# Editing a minibinder against a Bacteroides DUF4369 protein

The target is a DUF4369 domain-containing protein from Bacteroides.

Target sequence: MKNRHYLRHILAITALLFNGEAIYSQTYPIENYLKAAGDYVTIYNGEIELTYSLAQYDNLPYFQGDEFTTGEIIFKGNRYPGLDLHLDLHKDQLCALTPDSHYSMIINNEGIEQVNLHNTTFIYFRPTKKTDLNKGFYELLQDGKRLRLLARKTYSVAQINVEKIAKTRKHQTEYFIYGVKYYLEYNGIYYPVSNNKSFAKIFPEQHKLIKRYARKHKLNFRHDADASLIALTNFCEELIDQKQTR

Starting binder: MIVEHEGRRYRFYYEDDGDLRRYYLDVIIDGDFYRATLELERDVANDVSDMQVLIDFLIEQIKEVNK

Computed backbone of the complex, before any changes:
Amino acid sequence: MKNRHYLRHILAITALLFNGEAIYSQTYPIENYLKAAGDYVTIYNGEIELTYSLAQYDNLPYFQGDEFTTGEIIFKGNRYPGLDLHLDLHKDQLCALTPDSHYSMIINNEGIEQVNLHNTTFIYFRPTKKTDLNKGFYELLQDGKRLRLLARKTYSVAQINVEKIAKTRKHQTEYFIYGVKYYLEYNGIYYPVSNNKSFAKIFPEQHKLIKRYARKHKLNFRHDADASLIALTNFCEELIDQKQTR
Amino acid sequence: MIVEHEGRRYRFYYEDDGDLRRYYLDVIIDGDFYRATLELERDVANDVSDMQVLIDFLIEQIKEVNK
Repeated sequence: MKNRHYLRHILAITALLFNGEAIYSQTYPIENYLKAAGDYVTIYNGEIELTYSLAQYDNLPYFQGDEFTTGEIIFKGNRYPGLDLHLDLHKDQLCALTPDSHYSMIINNEGIEQVNLHNTTFIYFRPTKKTDLNKGFYELLQDGKRLRLLARKTYSVAQINVEKIAKTRKHQTEYFIYGVKYYLEYNGIYYPVSNNKSFAKIFPEQHKLIKRYARKHKLNFRHDADASLIALTNFCEELIDQKQTR
Repeated sequence: MIVEHEGRRYRFYYEDDGDLRRYYLDVIIDGDFYRATLELERDVANDVSDMQVLIDFLIEQIKEVNK
């Protein structure tokens, strides 16, 4: 009796993961993952992710926690589902666990077009000559017919020093400070937005309607900015669509 | 500015030093003077929309040191 029966069973499981890809053999260790991955080998072609020292840092800069979560990417035009991902908002790096879960590998940003993680969509923005935005991961908060709402969510390092002066006791660490900037894309132009006034500058003819909408729906740009800006984006999409009857 | 938290009065302020900003949170607890300092780039500081988040974090750091 040959060992080929066991290999066929494993290859069948692998084929299901790759939606009917050719049968893949099992051998040890990284070479097995490359063969089992098939088209996924292009994803696992980066460097190994270095972990943050918990002795140095008071928190970690990952989108919605450091746990790897099942997600998918669009990489060089191809869809790769079933990846265990986390997104580093400080280094602007997407990382995937190897299939054996022993290593986290950095996915090359050059090839990344889109990421779906934590029920959230990120695009990898690549500026043109006429765009004054930095390249990197932007959350796609709303994708309408004419308007796109993007959020640049980042962590930046701050130096923390706590002193008990009378007893000369010191504690020094680093902390990742969360920041966010929002942009509305309209006709290929990216406008900074933060509240109803910033939308009114983009759509001056609808200024009164935008102001009334924000008050009626009690939008809170300080404590509920994502949802409030999404609501304004959808409202402005409706206003533009009605006025620009085609 | 003065921030009250759990019966204690904290003094929160900052200074700029070139491209850096230093936030300070000062408090006296049981006769001992504590200072938490947060230093970051001014461009990053301008992206922070809610200073209360920084204040709350610094308060928690002082509380950890006071334990």

All structures and outcomes here are computed predictions, not measurements.

## V48I

The first candidate enlarges the binder's loop residue V48, which grazes target I177. The edit is predicted to be neutral, so the starting design remains the baseline. I48 rests against I177, but binder L38 loses that contact, and the changes may cancel.

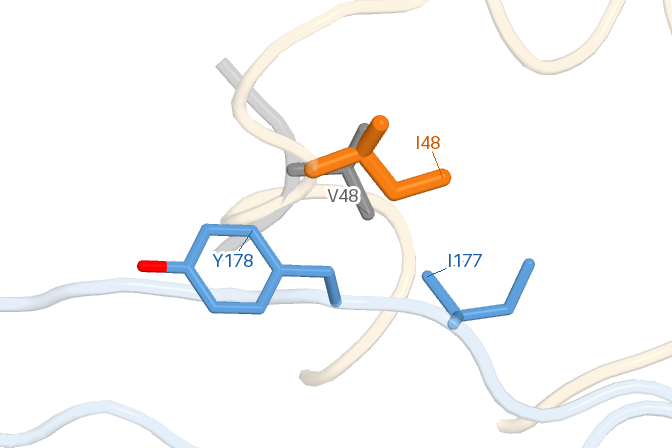
V48I near target I177 and Y178, with the old side chain gray, the new one orange and target residues blue. Only one of the repeated predictions is pictured each time, with dashes for its possible hydrogen bonds; only those that persist from model to model count as bonds in the text.

## V44M and L54K

Binder V44, in helix 1, sits against target S156, while L54, in helix 2, brushes target I177. The pair comes out behind in the prediction and is dropped. The binder cannot be placed reliably, so no contacts explain the loss.

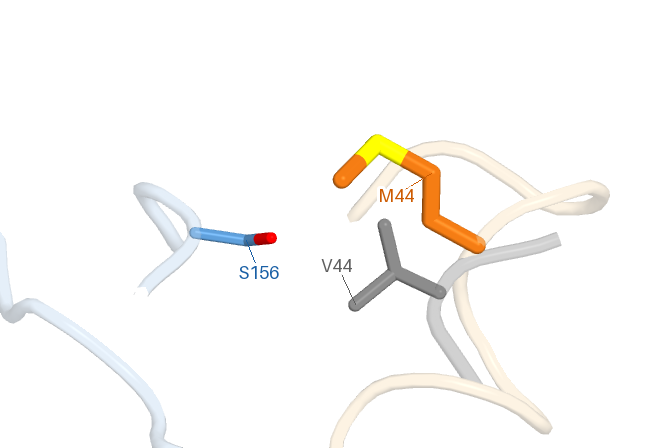
V44M beside target S156.

## F33L and E39D

Both edits lie in binder strand 4. F33 contacts target I165 and pairs with its backbone, and E39 pairs with the backbone of target Q159. Predicted binding is weaker, and the baseline stays. The modelled arrangement is too uncertain to show what either shorter side chain does.

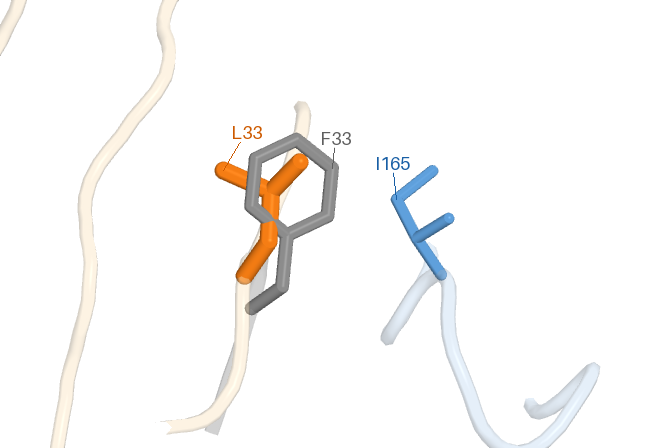
F33L beside target I165.

## A36M and L40A

On the same strand, A36 lightly touches target N161 and V162, and L40 lies against target A158. Enlarging one and trimming the other is predicted to destabilize the complex, so neither is kept. Crowding or lost packing could be responsible, but there is no dependable structure to check.

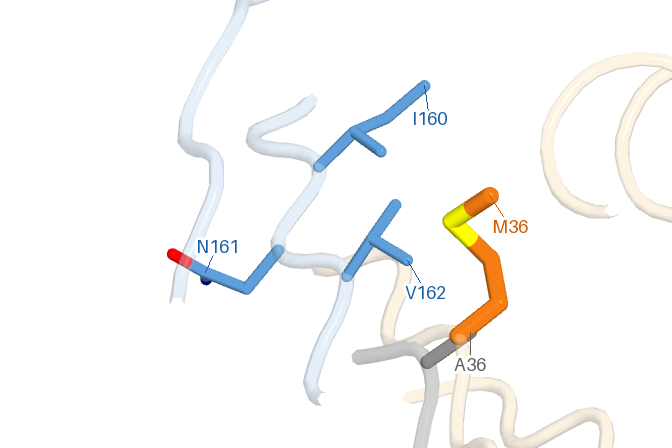
A36M near target I160, N161 and V162.

## R35K

Binder R35 hydrogen-bonds to target E163, backbone to backbone. With lysine, predicted binding is about the same, and the baseline keeps arginine. The bond persists, as expected for an interaction that does not use the side chain.

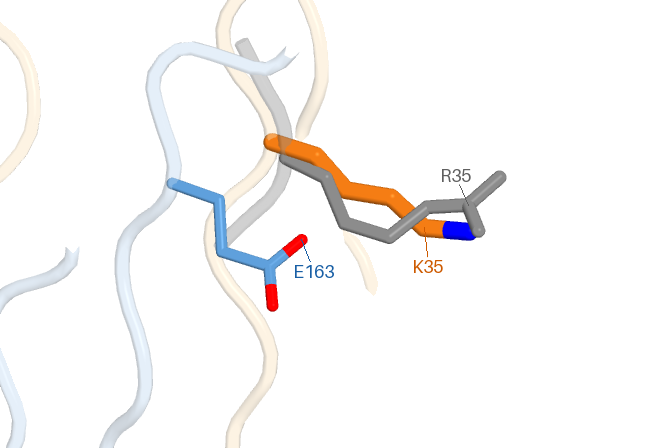
R35K beside target E163.

## F57L and Q61W

In binder helix 2, F57 contacts target D58, I160 and Y175, while Q61 only skims D58 and V162. Together the edits are predicted to strengthen binding, and both enter the baseline.

L57 retains I160 and Y175, and W61 spreads across target D58, I160, V162, H171 and T173, although binder L38 loses target I177. The broad tryptophan ring plausibly covers nonpolar surface that glutamine leaves open, but neither edit is tested alone.

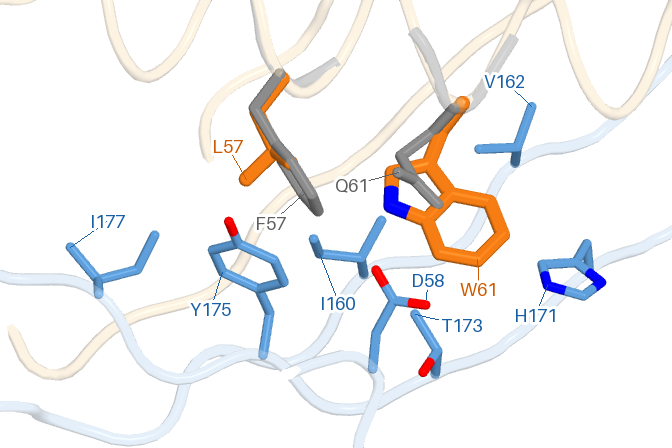
Q61W and F57L among target D58, I160, V162, H171, T173 and Y175.

## Y34Q

Binder Y34 lies against target K164 and hydrogen-bonds to it. The candidate comes out level in the prediction and is not adopted. Q34 keeps the contact without the hydrogen bond. Nearby, binder D32 trades its K164 salt bridge for a hydrogen bond to the backbone of target A166, one of several shifts that may offset each other.

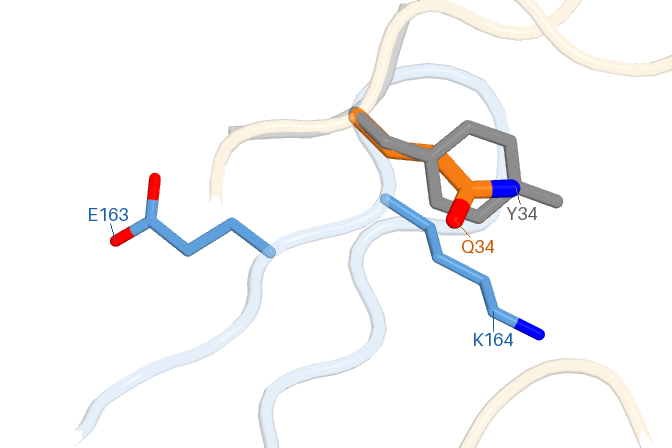
Y34Q near target E163 and K164.

## S49L and V65I

Binder S49, in a loop, has no lasting target contact, and V65, in helix 2, touches target V162. The pair is predicted to stabilize the complex and is carried forward.

L49 meets target V180, while I65 reaches target E163, R169 and K170 as well as V162. Binder D47 also gains a backbone hydrogen bond with V180. Both larger aliphatic side chains probably bury more surface, though this candidate cannot separate their effects.

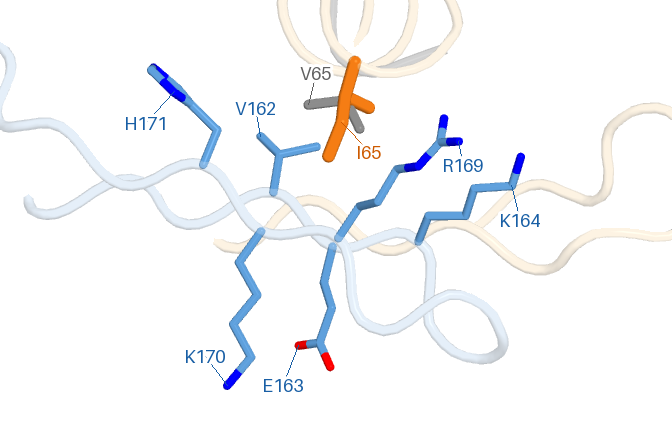
V65I among target V162, E163, R169 and K170.

## R35K and L38Q

Binder R35 pairs with the backbone of target E163, and L38 rests on target A158 and I160. Predicted binding is far weaker, so the baseline stands.

K35 preserves the pairing. Q38 keeps I160 and hydrogen-bonds to target Y175 but leaves A158, and binder A36 loses target V162. Since R35K alone is neutral on an earlier baseline, L38Q is the likelier cause: one polar bond may not repay burying an amide in a nonpolar patch.

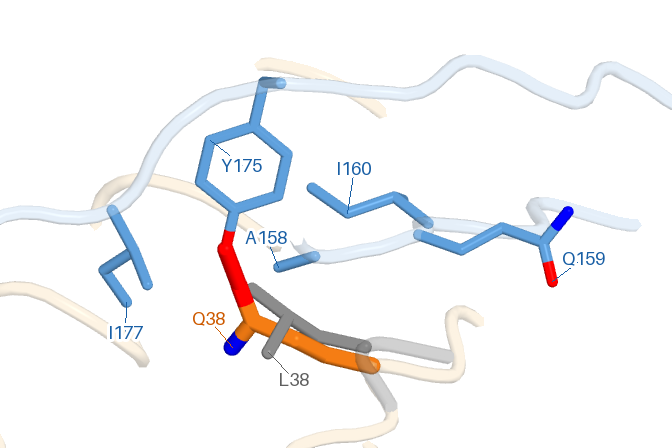
L38Q near target A158, I160 and Y175.

## L57F and I65K

This candidate restores phenylalanine at binder L57, which contacts target I160 and Y175, and puts a charge at I65, which contacts target V162, E163, R169 and K170. It comes out far behind in the prediction and is discarded. No trustworthy bound structure emerges. Lysine might be repelled by R169 and K170, but L57F could also contribute.

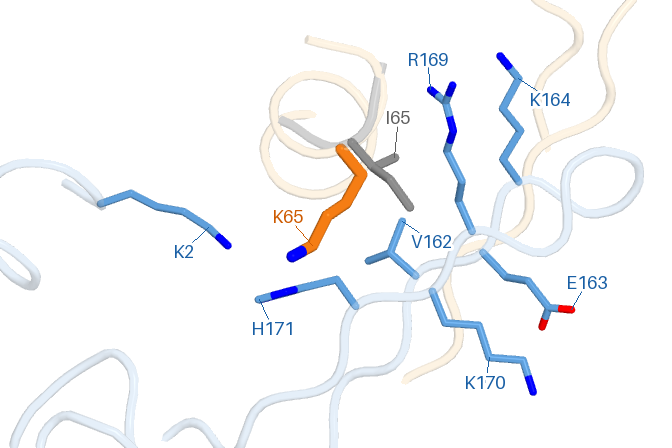
I65K laid onto the earlier design's pose, near target V162, E163, R169 and K170.

## I65E

Here only binder I65 changes, placing an acid where isoleucine touches target V162, E163, R169 and K170. The edit is predicted to be strongly deleterious, and isoleucine stays.

Of those partners, E65 holds only V162. Binder A36, L40 and V44 also lose contacts, although L49 gains target I177. Despite its basic neighbors, the site seems to reward nonpolar packing over a complementary charge.

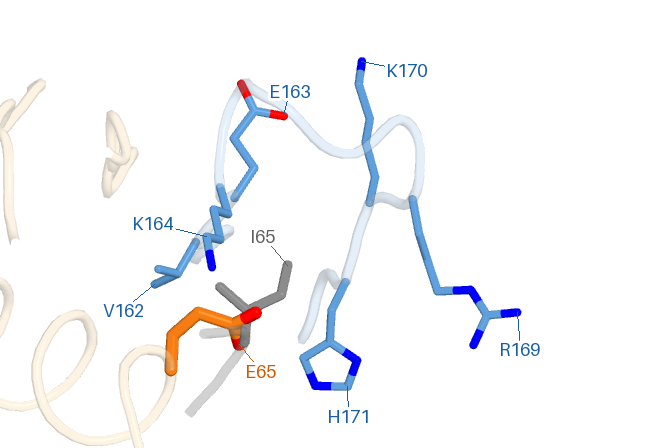
I65E among target V162, E163, R169 and K170.

## L40E

In the baseline, binder L40 nestles against target A158 and I177. Glutamate is predicted to weaken binding greatly and is rejected. E40 keeps only A158, and binder D47 and L49 lose their hold on target G179 and V180. A carboxylate is costly to strip of water, which may unsettle this whole nonpolar stretch.

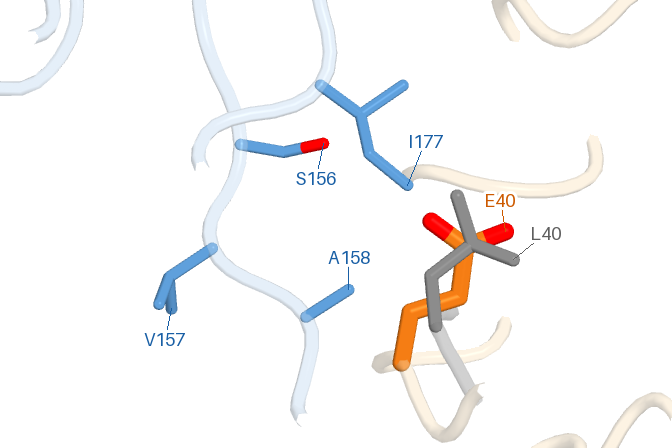
L40E near target A158 and I177.

## D47M

Binder D47, in helix 1, touches target G179, forms a salt bridge with K181 and pairs with the backbone of V180. Methionine comes out ahead in the prediction and joins the baseline.

M47 gives up the salt bridge but keeps the backbone bond and lies along G179, V180 and K181. An exposed salt bridge often adds little because water competes for both charges, so a flexible nonpolar chain may gain more by covering this surface.

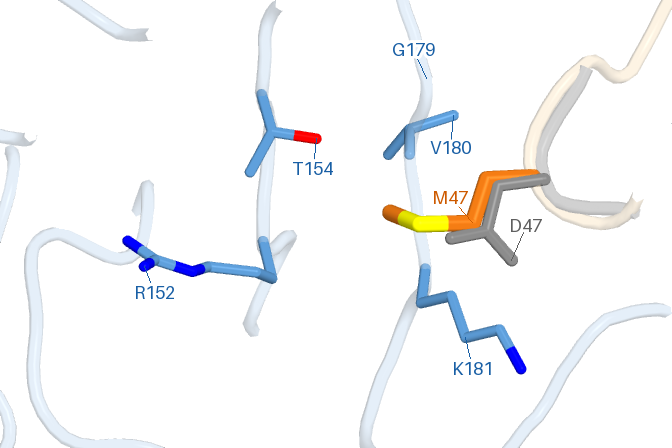
D47M beside target G179, V180 and K181.

## M47D and I65V

Two binder residues revert: M47, which covers target G179 through K181, and I65, which spans target V162, E163, R169 and K170. Predicted binding is weaker, and the baseline is unchanged.

D47 regains its salt bridge but loses packing against V180. V65 rests only on V162, with a backbone hydrogen bond to R169. The previous candidate suggests that M47D explains at least part of the loss, while valine's share is unresolved.

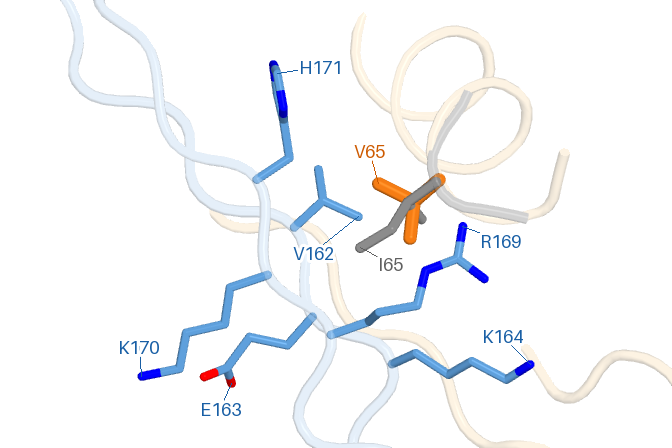
I65V among target V162, E163, R169 and K170.

## F33L and L49S

Binder F33 leans on target I165 and pairs with its backbone, while L49 touches target V180. The combination is predicted to destabilize the complex severely and is set aside.

L33 preserves both interactions with I165, but S49 disengages, and binder K67 loses its backbone hydrogen bond to target R169. Uncovering V180 is a plausible cause, though F33L also appears in an earlier losing pair and may share the blame.

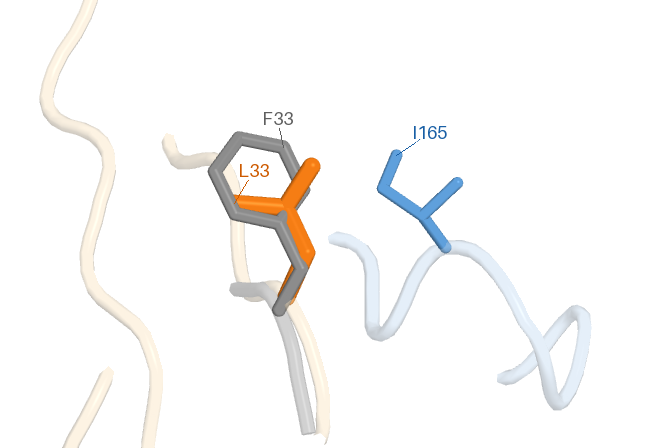
F33L next to target I165.

## D50S and L58Y

The binder's loop residue D50 contacts target R222 and hydrogen-bonds to H223, while L58, in helix 2, just reaches target I160. Predicted binding is much weaker, and neither edit is retained.

S50 has no stable partner. Y58 settles against I160, but binder L57 loses that contact, L40 leaves target A158, and E39 unpairs from target Q159. The lost polar anchor, crowding by tyrosine, or both could be responsible.

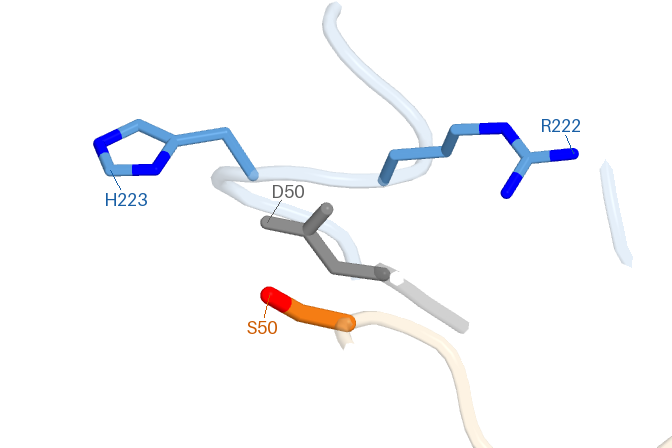
D50S near target R222 and H223.

## I65E and K67R

Binder I65 sits among target V162, E163, R169 and K170, and the terminal K67 makes a backbone hydrogen bond to R169. This pair is predicted to be highly deleterious and is dropped.

E65 forms a salt bridge with R169 but loses E163 and K170, and R67 makes no persistent contact. As I65E also fares badly alone, it could account for the result, salt bridge notwithstanding.

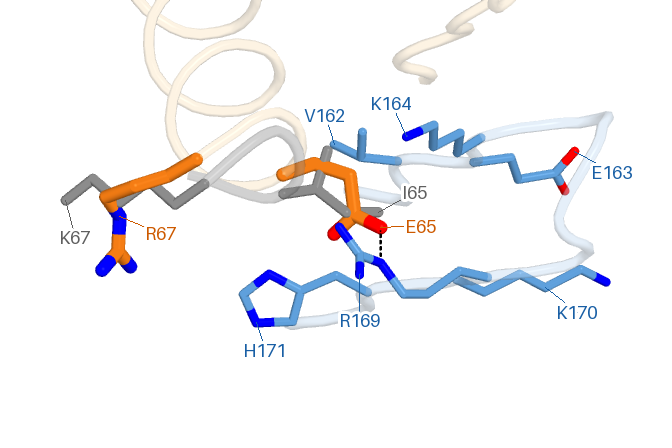
I65E and K67R near target V162, E163, R169 and K170.

## L40A and I65Y

This candidate shrinks binder L40, beside target A158, and enlarges I65, beside target V162, E163, R169 and K170. It falls far behind in the prediction, leaving the baseline in place.

A40 scarcely reaches A158. Y65 shifts its packing from R169 and K170 to target K164 and H171 and hydrogen-bonds to the R169 backbone, while binder K67 loses its own bond to R169. A gap at position 40 or an oversized ring at 65 could each explain the loss.

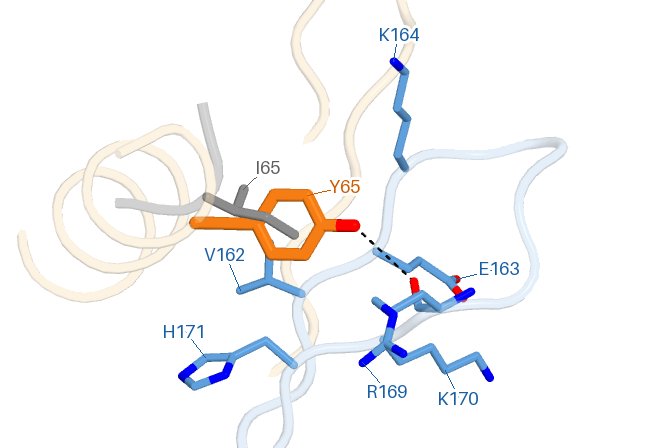
I65Y among target V162, E163, K164, R169 and H171.

## What this target wants from a binder

The best design is the D47M candidate, which also carries S49L, F57L, Q61W and V65I. Its predicted binding is far stronger than the start's, and its interface is modelled with confidence.

Final binder: MIVEHEGRRYRFYYEDDGDLRRYYLDVIIDGDFYRATLELERDVANMVLDMQVLIDLLIEWIKEINK

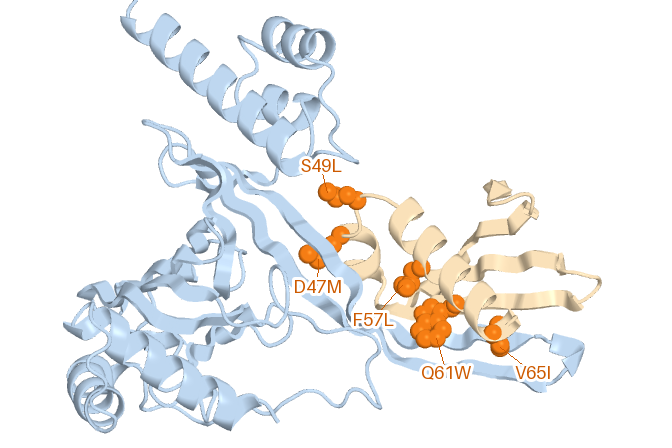
The final complex, with the target pale blue, the binder pale orange and side chains that differ from the start as orange spheres.

The predictions favor a binder strand whose backbone, at positions 33, 35, 37 and 39, pairs with target I165, E163, N161 and Q159. Around it they favor nonpolar side chains: leucines at 38 and 40 over target A158, M47 and L49 around target V180, and L57 with a broad W61 over the target's I160 region. At binder position 65, the medium-sized, branched isoleucine fares best. Binder D50 supplies a polar link to target R222 and H223, though its value is never isolated, while Y34Q and R35K each make little difference.

The predictions disfavor acids at binder positions 40 and 65 and, less directly, glutamine at 38. Alanine at 40, leucine at 33, and lysine or tyrosine at 65 appear only in losing pairs, so they warrant caution. At positions 38, 47 and 65, a well-fitted nonpolar side chain is predicted to do better than one offering a hydrogen bond or salt bridge.